Designing a Minibinder Against a PD(D/E)XK Endonuclease Domain-Containing Protein

The target is a bacterial PD(D/E)XK endonuclease domain-containing protein.

Target sequence: MAKQKTQKQNIGNAGEYYIASRLSALNFVATITLGRAEKYDILTLSPKGKLSKISIKTKEVENTNGFILSIKDETGQSDDFYYIFVKLNEFEREPDFWVIPSNIVCPLLREGHDKWRNTLGKNNKKHGVSNVRYLPIRLKGSDKLYYPQNWETKMEKYYKNLEQLL

Starting minibinder, 65 residues: SPNEEVRKILIRFYKLLKDNGVFEKGMGKGAEKFFLKQLFNFAKSKVSEEQAKKHLAFLKRLMAQ

Predicted complex (target, then binder):
């Protein structure tokens, strides 16, 4: 049978279920909000007693070198709030994921967008208003202008790092 | 004391779930039972089974309001 393209909502669900299953296997209590919470997809109680709030961003198909977020993701950071970015790989191999504190994600998006806005475009004009934000996995081309030079090394530290949630 | 800390954690987690709509519309009796079982196992990992049962009884009363 030809493989059907997965709908966007189901891609998001798959990322949430995958992360919740990984957390459950580590003896977390992991509760999926099922869209009831505006910002948090998973709420957790670790086996050590730590509470965490988690926003999941999932992609299936590599069409960019990172994750697309929105202006809403520039704010609301806190010590108990984490993003988990999931690349499903169509489950042809184990998904990749990164666990990143919101205190890192929010300013990264804000500063990256500000640098992009302050860099002149092809016509020597400032870029227009955009609600799109971007978090790179790897730094390519102009991404090096907008993100810290050590970002790729930091991404390696976040890779599959669920220990931050204990 | 471990019992006081466990009780605080359970209350805080319940409030976190409640404030984020987990117990509103569509959360059936099965989901509540599953949730309470998970919290009982957490509590039992920290304190005696007798104390864990007392914490769960308290939490059930709080949830019933």
């Amino acid at each position: 049978m030809a493989k059907q393209k997965t709908q966007k909502q189901n891609i998001g669900n798959a990322g949430e279920y995958y992360i919740a299953s990984r957390l459950s296997a580590l003896n977390f209590v992991a509760t999926i909000t099922l869209g009831r919470a505006e910002k948090y997809d998973i709420l957790t109680l670790s086996p050590k007693g730590k509470l965490s709030k988690i926003s999941i961003k999932t992609k299936e198909v590599e069409n960019t070198n990172g994750f697309i977020l929105s202006i809403k993701d520039e704010t609301g950071q806190s010590d108990d709030f984490y993003y988990i970015f999931v690349k499903l790989n169509e489950f042809e191999r184990e998904p990749d994921f990164w666990v990143i504190p919101s205190n890192i994600v929010c300013p990264l998006l804000r500063e990256g967008h500000d640098k992009w806005r302050n860099t002149l475009g092809k016509n020597n004009k400032k870029h227009g208003v955009s609600n799109v934000r971007y978090l790179p996995i790897r730094l390519k081309g102009s991404d090096k202008l907008y993100y810290p030079q050590n970002w790729e090394t930091k991404m390696e530290k976040y890779y599959k790092n669920l220990e931050q949630l204990l | 004391s471990p019992n006081e800390e466990v009780r605080k954690i359970l209350i805080r987690f319940y409030k976190l779930l409640k404030d984020n709509g987990v117990f509103e519309k569509g959360m059936g009796k099965g989901a509540e039972k599953f949730f309470l079982k998970q919290l009982f196992n957490f509590a039992k990992s920290k304190v005696s089974e007798e104390q864990a049962k007392k914490h769960l009884a308290f939490l059930k009363r709080l949830m019933a309001q």

Nothing here was measured in a lab: the structures are computed, and each effect is called by how well a prediction rates the modelled interface.

The first variant carries the substitutions L16F, K25S and K46A, and is predicted to impair binding severely, so the starting design remains the parent. In the parent, L16 on helix 1 packs against target L43 and K53, K46 on helix 2 hydrogen-bonds to the backbone of target P47, and loop residue K25 only brushes target R36. The variant has no reliable pose, so its new contacts cannot be read. One likely factor is that alanine has no polar group to replace the K46 hydrogen bond, though the three changes cannot be separated.

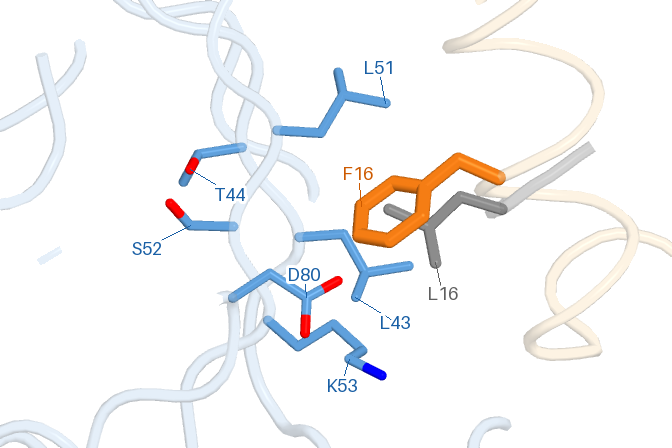
L16F, with the old side chain in gray, the new one in orange and target residues including L43, L51 and K53 in blue. Only one of the repeated predictions is pictured each time, with dashes for its possible hydrogen bonds; some don't hold up in repeat predictions, and the text doesn't count them.

The next variant tests the loop after helix 1 with E24I, K25F and M27L. It scores far below the parent, which stays in place. K25 and M27 make only light contact with target R36, and E24 has no lasting contact at all. The model no longer places this binder with confidence. Perhaps the added greasy surface suits a loop beside a charged arginine poorly, but the parent's sparse contacts here do not really explain so large a drop.

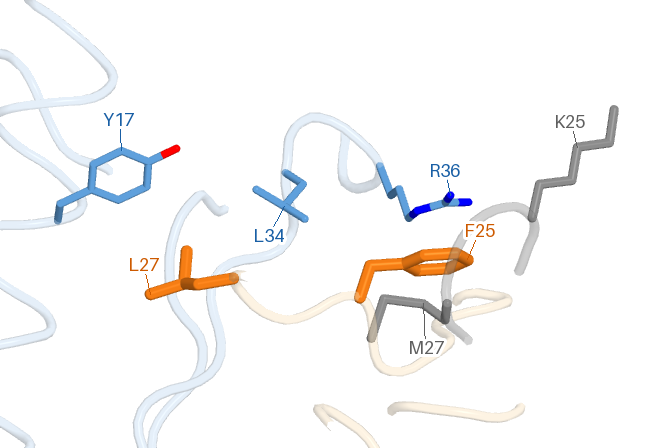
M27L and K25F, laid onto the earlier design's pose, with target Y17, L34 and R36.

Next come E5K on helix 1, A43I on helix 2 and Q51E on helix 3. This variant outperforms the parent in silico and becomes the new parent. None of the three residues has a lasting target contact, before or after. Elsewhere, binder F35 now packs on target V29, while F13 gives up its contact with target L43. That exchange does not clearly account for the gain; an effect through the binder's own fold is possible, but the contacts cannot show it.

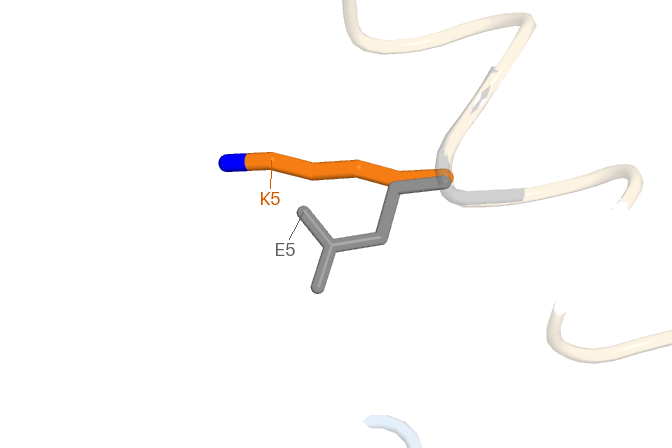
E5K, with no target residue close enough to be drawn.

R12K, F23Y and K46P follow, and the modelled interaction gets much weaker; the parent is kept. R12 on helix 1 packs on target L51, F23 in the loop lies lightly against target R36, and K46 supplies the hydrogen bond to the P47 backbone. No trustworthy pose remains to show what replaces them. Proline's side chain cannot form that hydrogen bond, and proline also tends to disturb a helix, so K46P is a plausible contributor, though not an isolated one.

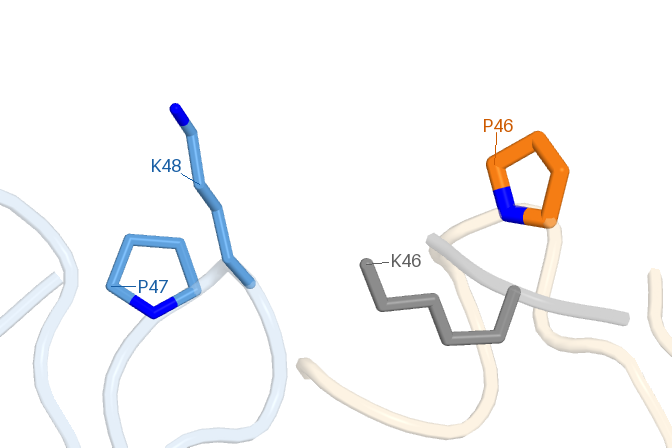
K46P, laid onto the earlier design's pose, with target P47 and K48.

The substitutions I9V, F13D and L16I all fall on the face of helix 1 that meets the target. Together they are predicted to diminish binding sharply, and the parent does not change. There, I9 packs on target L45, F13 on V29, T44, L45 and L51, and L16 on L43 and K53. The variant's position is too uncertain to give new contacts. F13D probably hurts, since it sets a negative charge where an aromatic ring met a mostly greasy patch.

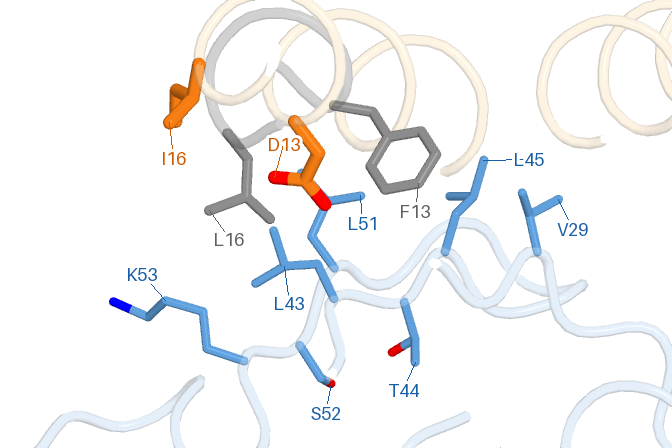
F13D and L16I, laid onto the earlier design's pose, with target residues including V29, L43, L45 and L51.

With L17F on helix 1 and L39I and K46Q on helix 2, the variant falls far short of the parent, which is retained. This time the pose can be read. F17 keeps L17's packing on target T31 and L43, and I39 touches V29 and L45 as lightly as L39 did. Q46, however, loses the hydrogen bond to the P47 backbone and merely grazes that residue. F13 also loses V29 and T44, and the backbone of V22 loses its hydrogen bond to target R36. The shorter glutamine may simply not reach as lysine does.

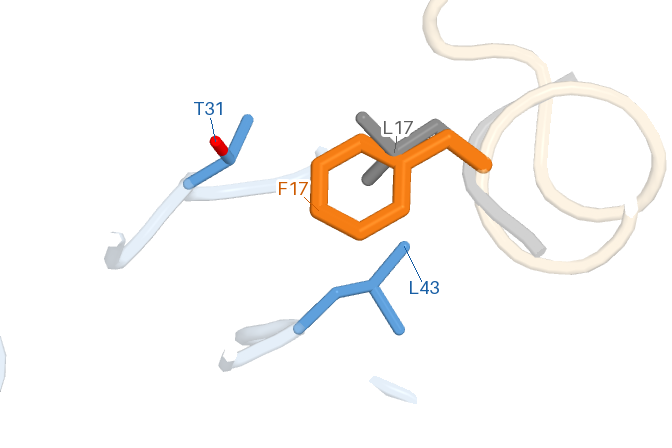
L17F, with target T31 and L43.

Now N20L at the end of helix 1 is combined with F42W and K46G on helix 2. Predicted binding drops steeply, and the parent stands. N20 packs on target A37 and L43, F42 on L45, P47 and G49, and K46 holds the P47 backbone. The variant has no dependable placement. Glycine has no side chain with which to make K46's hydrogen bond, and tryptophan may be too bulky for F42's place, but the blame cannot be divided.

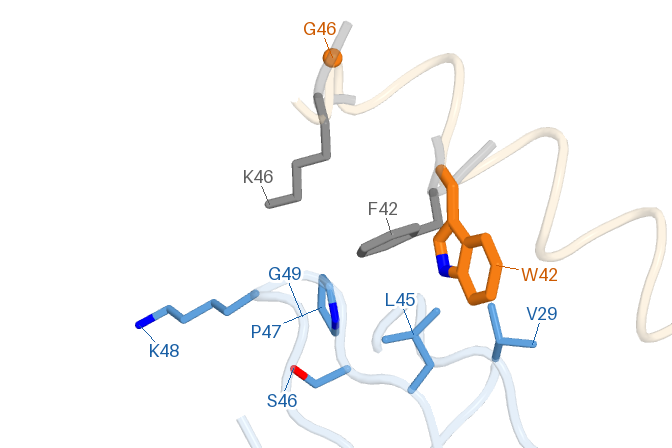
F42W and K46G, laid onto the earlier design's pose, with target residues including L45, P47 and G49.

L17I, G21A and F42V make up the next variant, which underperforms the parent by a wide margin in silico, so nothing is carried forward. In the parent, L17 packs on target T31 and L43, G21 in the loop barely meets R36, and F42 covers L45, P47 and G49. Confidence in the pose is lost. Valine is much smaller than phenylalanine and has no ring, so F42V probably leaves part of that surface uncovered.

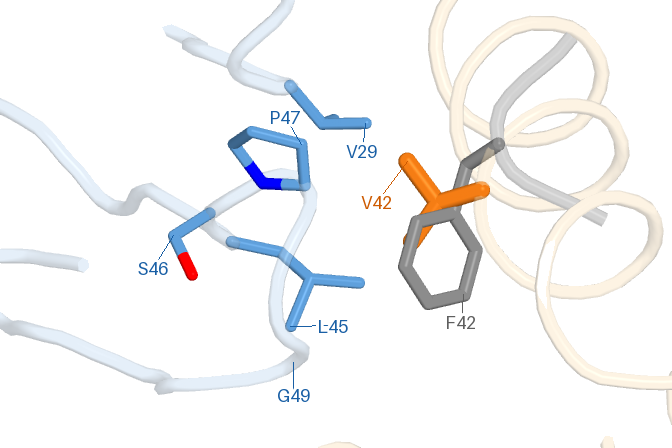
F42V, with target residues including V29, L45, P47 and G49.

F13E, L16F and F42L change three packing residues at once. The variant is predicted to bind far more weakly, and the parent keeps its place. F13 and F42 both lie on target L45, with F13 also reaching V29, T44 and L51 and F42 reaching P47 and G49; L16 packs on L43 and K53. No new contacts can be trusted. As with aspartate, a charged glutamate at position 13 is a likely poor match for this greasy surface.

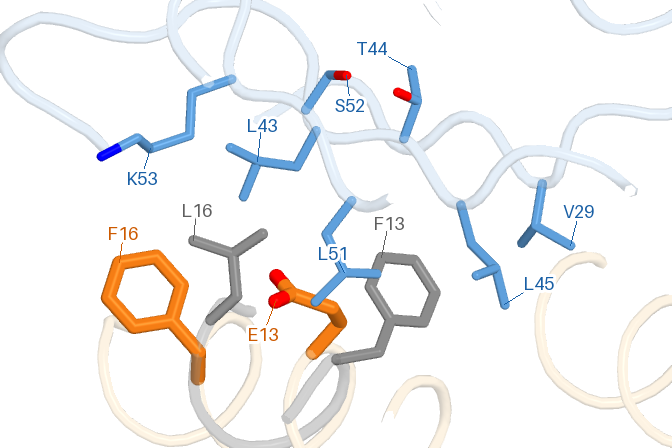
F13E and L16F, laid onto the earlier design's pose, with target residues including V29, L43, L45 and L51.

The substitutions I9V, F13L and K46R are milder in character, yet this variant too scores far below the parent, which is unchanged. I9 packs on target L45, F13 on V29, T44, L45 and L51, and K46 bonds to the P47 backbone. The prediction does not settle on a pose. Valine and leucine stay greasy but are smaller than the residues they replace, so lost packing is a reasonable guess; whether arginine can stand in for K46 remains unclear.

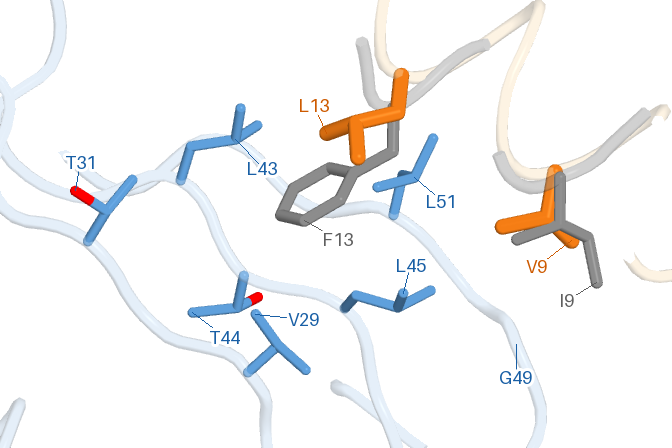
F13L and I9V, with target residues including V29, L43, L45 and L51.

E24I in the loop joins Q38N and L39Y on helix 2. The modelled interaction weakens greatly, and the parent is kept. Q38 packs on target V29, L39 lightly touches V29 and L45, and E24 only skims R36. The new arrangement is too uncertain to read. Asparagine is shorter than glutamine, so it may cover V29 less well, though either neighbor could matter as much.

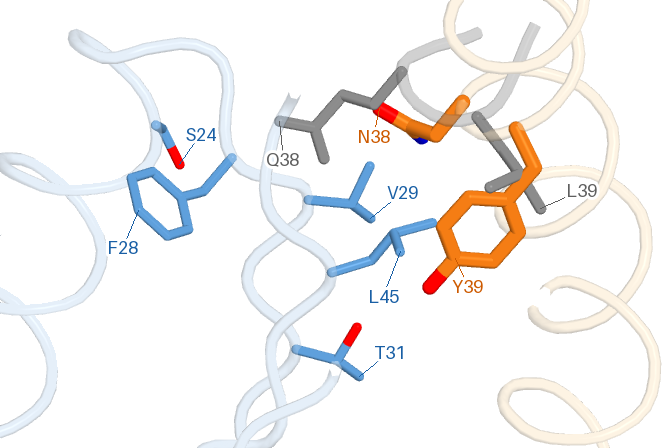
Q38N and L39Y, with target residues including F28, V29, T31 and L45.

N20T, F35Y and L39I give a variant that is predicted to impair binding, plainly but less drastically than many others, and the parent stays. T20 exchanges N20's packing on target A37 and L43 for Y40. Y35 leaves V29 for T31 and hydrogen-bonds to the backbone of I32, while I39 now packs on V29 and binder K25 on R36. Against these gains, F13 loses V29, T44 and L45. The loss of so much aromatic packing probably outweighs the new contacts.

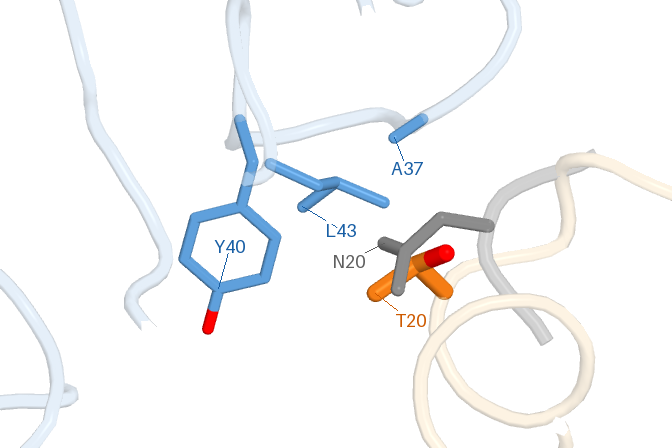
N20T, with target A37, Y40 and L43.

S1N at the start of the chain comes with A57E and L59F on helix 3. This variant is predicted to improve binding and becomes the new parent. None of the three residues has a lasting target contact in either version, and the only listed change is that F13 no longer packs on target T44. The contacts therefore do not explain the gain.

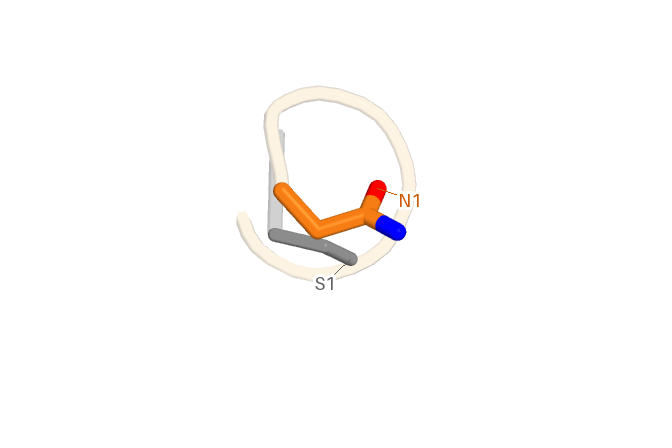
S1N, with no target residue close enough to be drawn.

F35Y, Q38V and L39K rework the target-facing side of helix 2. They are predicted to impair binding badly, and the parent remains. Both F35 and Q38 pack on target V29, with L39 lightly touching V29 and L45. No firm pose survives. L39K places a positive charge beside greasy residues, which may be costly, but three neighboring changes leave the cause open.

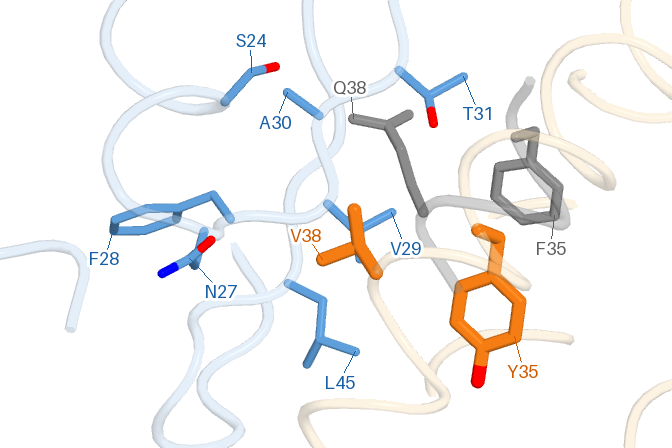
Q38V and F35Y, with target residues including F28, V29, T31 and L45.

R12L, F13W and E24D yield a variant that scores below the parent, a clear but not extreme loss, so it is set aside. Its contacts look richer: W13 keeps V29, L45 and L51 and adds L43 and T44, while the backbone of D24 hydrogen-bonds to target R36. L12 touches L51 as lightly as R12 did. The contacts do not explain the loss; tryptophan's extra bulk may carry a cost that a contact list misses.

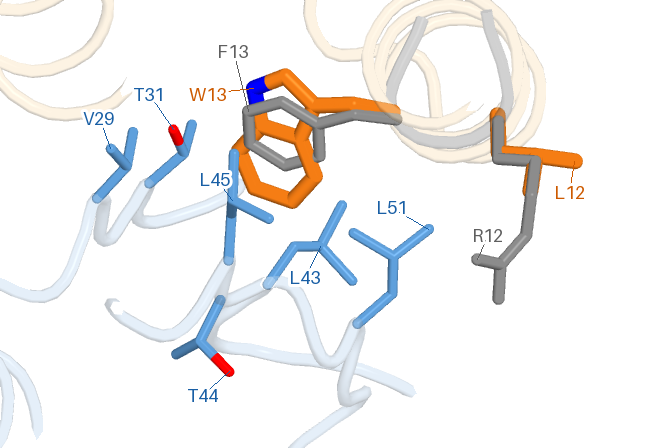
F13W and R12L, with target residues including V29, L43, L45 and L51.

With R12Y and N20R on helix 1 and Q38F on helix 2, predicted binding falls far below the parent's, and the parent holds. N20 now packs on target A37, Y40 and L43, Q38 on V29, and R12 lightly touches L51. The variant cannot be placed reliably. Arginine is larger than asparagine and charged, so it may crowd this spot near the positively charged target R36.

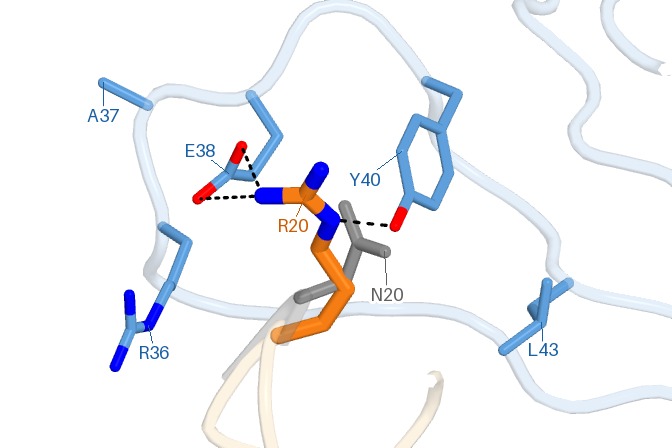
N20R, with target residues including R36, A37, Y40 and L43.

R12K, S48D and R61K leave the score about level with the parent's, and the parent is retained. K12 touches target L51 as lightly as R12 did, while positions 48, in a loop, and 61, on helix 3, have no lasting target contact before or after. Two of the swaps keep a positive charge and none disturbs a main contact, which probably explains the near-neutral result.

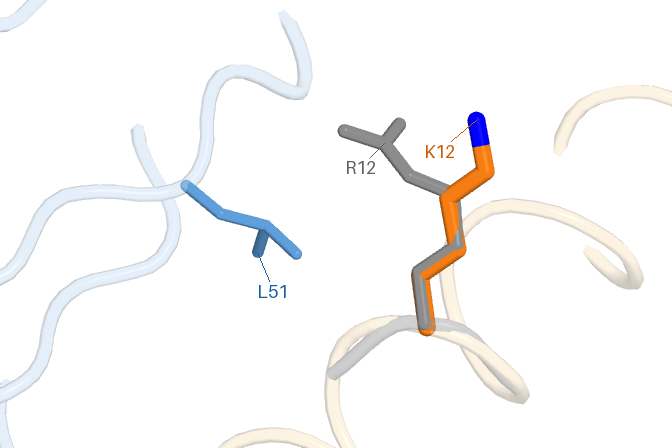
R12K, with target L51.

N20D, M27E and Q38M give a variant whose modelled interaction is much weaker, so the parent is not replaced. D20 hydrogen-bonds to target Y40 and still packs on it, but loses A37 and L43. E27 forms a salt bridge with R36, and M38 keeps packing on V29. F13 gains L43, E24 packs on R36, and V22 moves from T31 to T33. Meanwhile L16 loses K53, and the backbone of G26 loses its hydrogen bond to R36. The new polar contacts probably do not repay the lost packing.

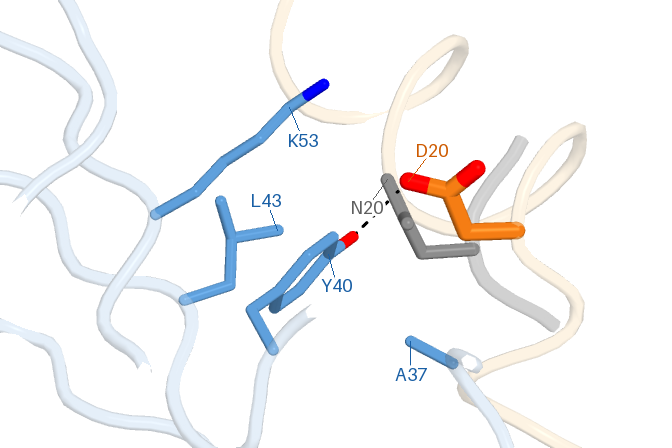
N20D, with target A37, Y40, L43 and K53.

The best design overall is the parent that carries E5K, A43I, Q51E, S1N, A57E and L59F, and it is predicted to bind far better than the starting design.

Final sequence: NPNEKVRKILIRFYKLLKDNGVFEKGMGKGAEKFFLKQLFNFIKSKVSEEEAKKHLEFFKRLMAQ

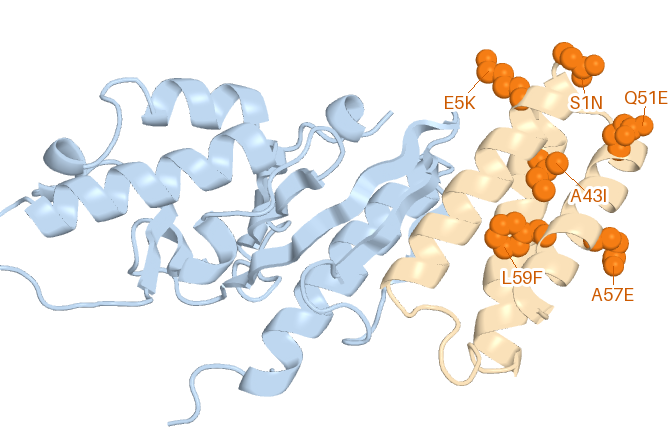
The whole final complex, with the target in pale blue, the binder in pale orange and the side chains that differ from the start as orange spheres.

What this target seems to want is a greasy helical face laid over its strands. The predictions favor keeping I9, F13, L16 and L17 on helix 1, and F35 and F42 on helix 2, against the patch around V29, L43, L45 and L51. Position 13 is best left as phenylalanine: variants with aspartate, glutamate or leucine there fall far, and the one with tryptophan falls less. At 42, tryptophan, valine and leucine all appear in variants that do much worse. K46 should stay lysine, since every variant that replaces it loses heavily, including the one with arginine. N20 and Q38 also look worth keeping, as mid-sized polar residues that pack beside the greasy ones. Near R36, backbone hydrogen bonds from V22 and G26 are worth preserving, and a new salt bridge there does not guarantee a gain. These lessons keep some doubt, because every variant changes three residues at once. Both predicted improvements come from groups of substitutions away from the contact surface, so the safer course is to leave the interface core alone and explore positions outside it.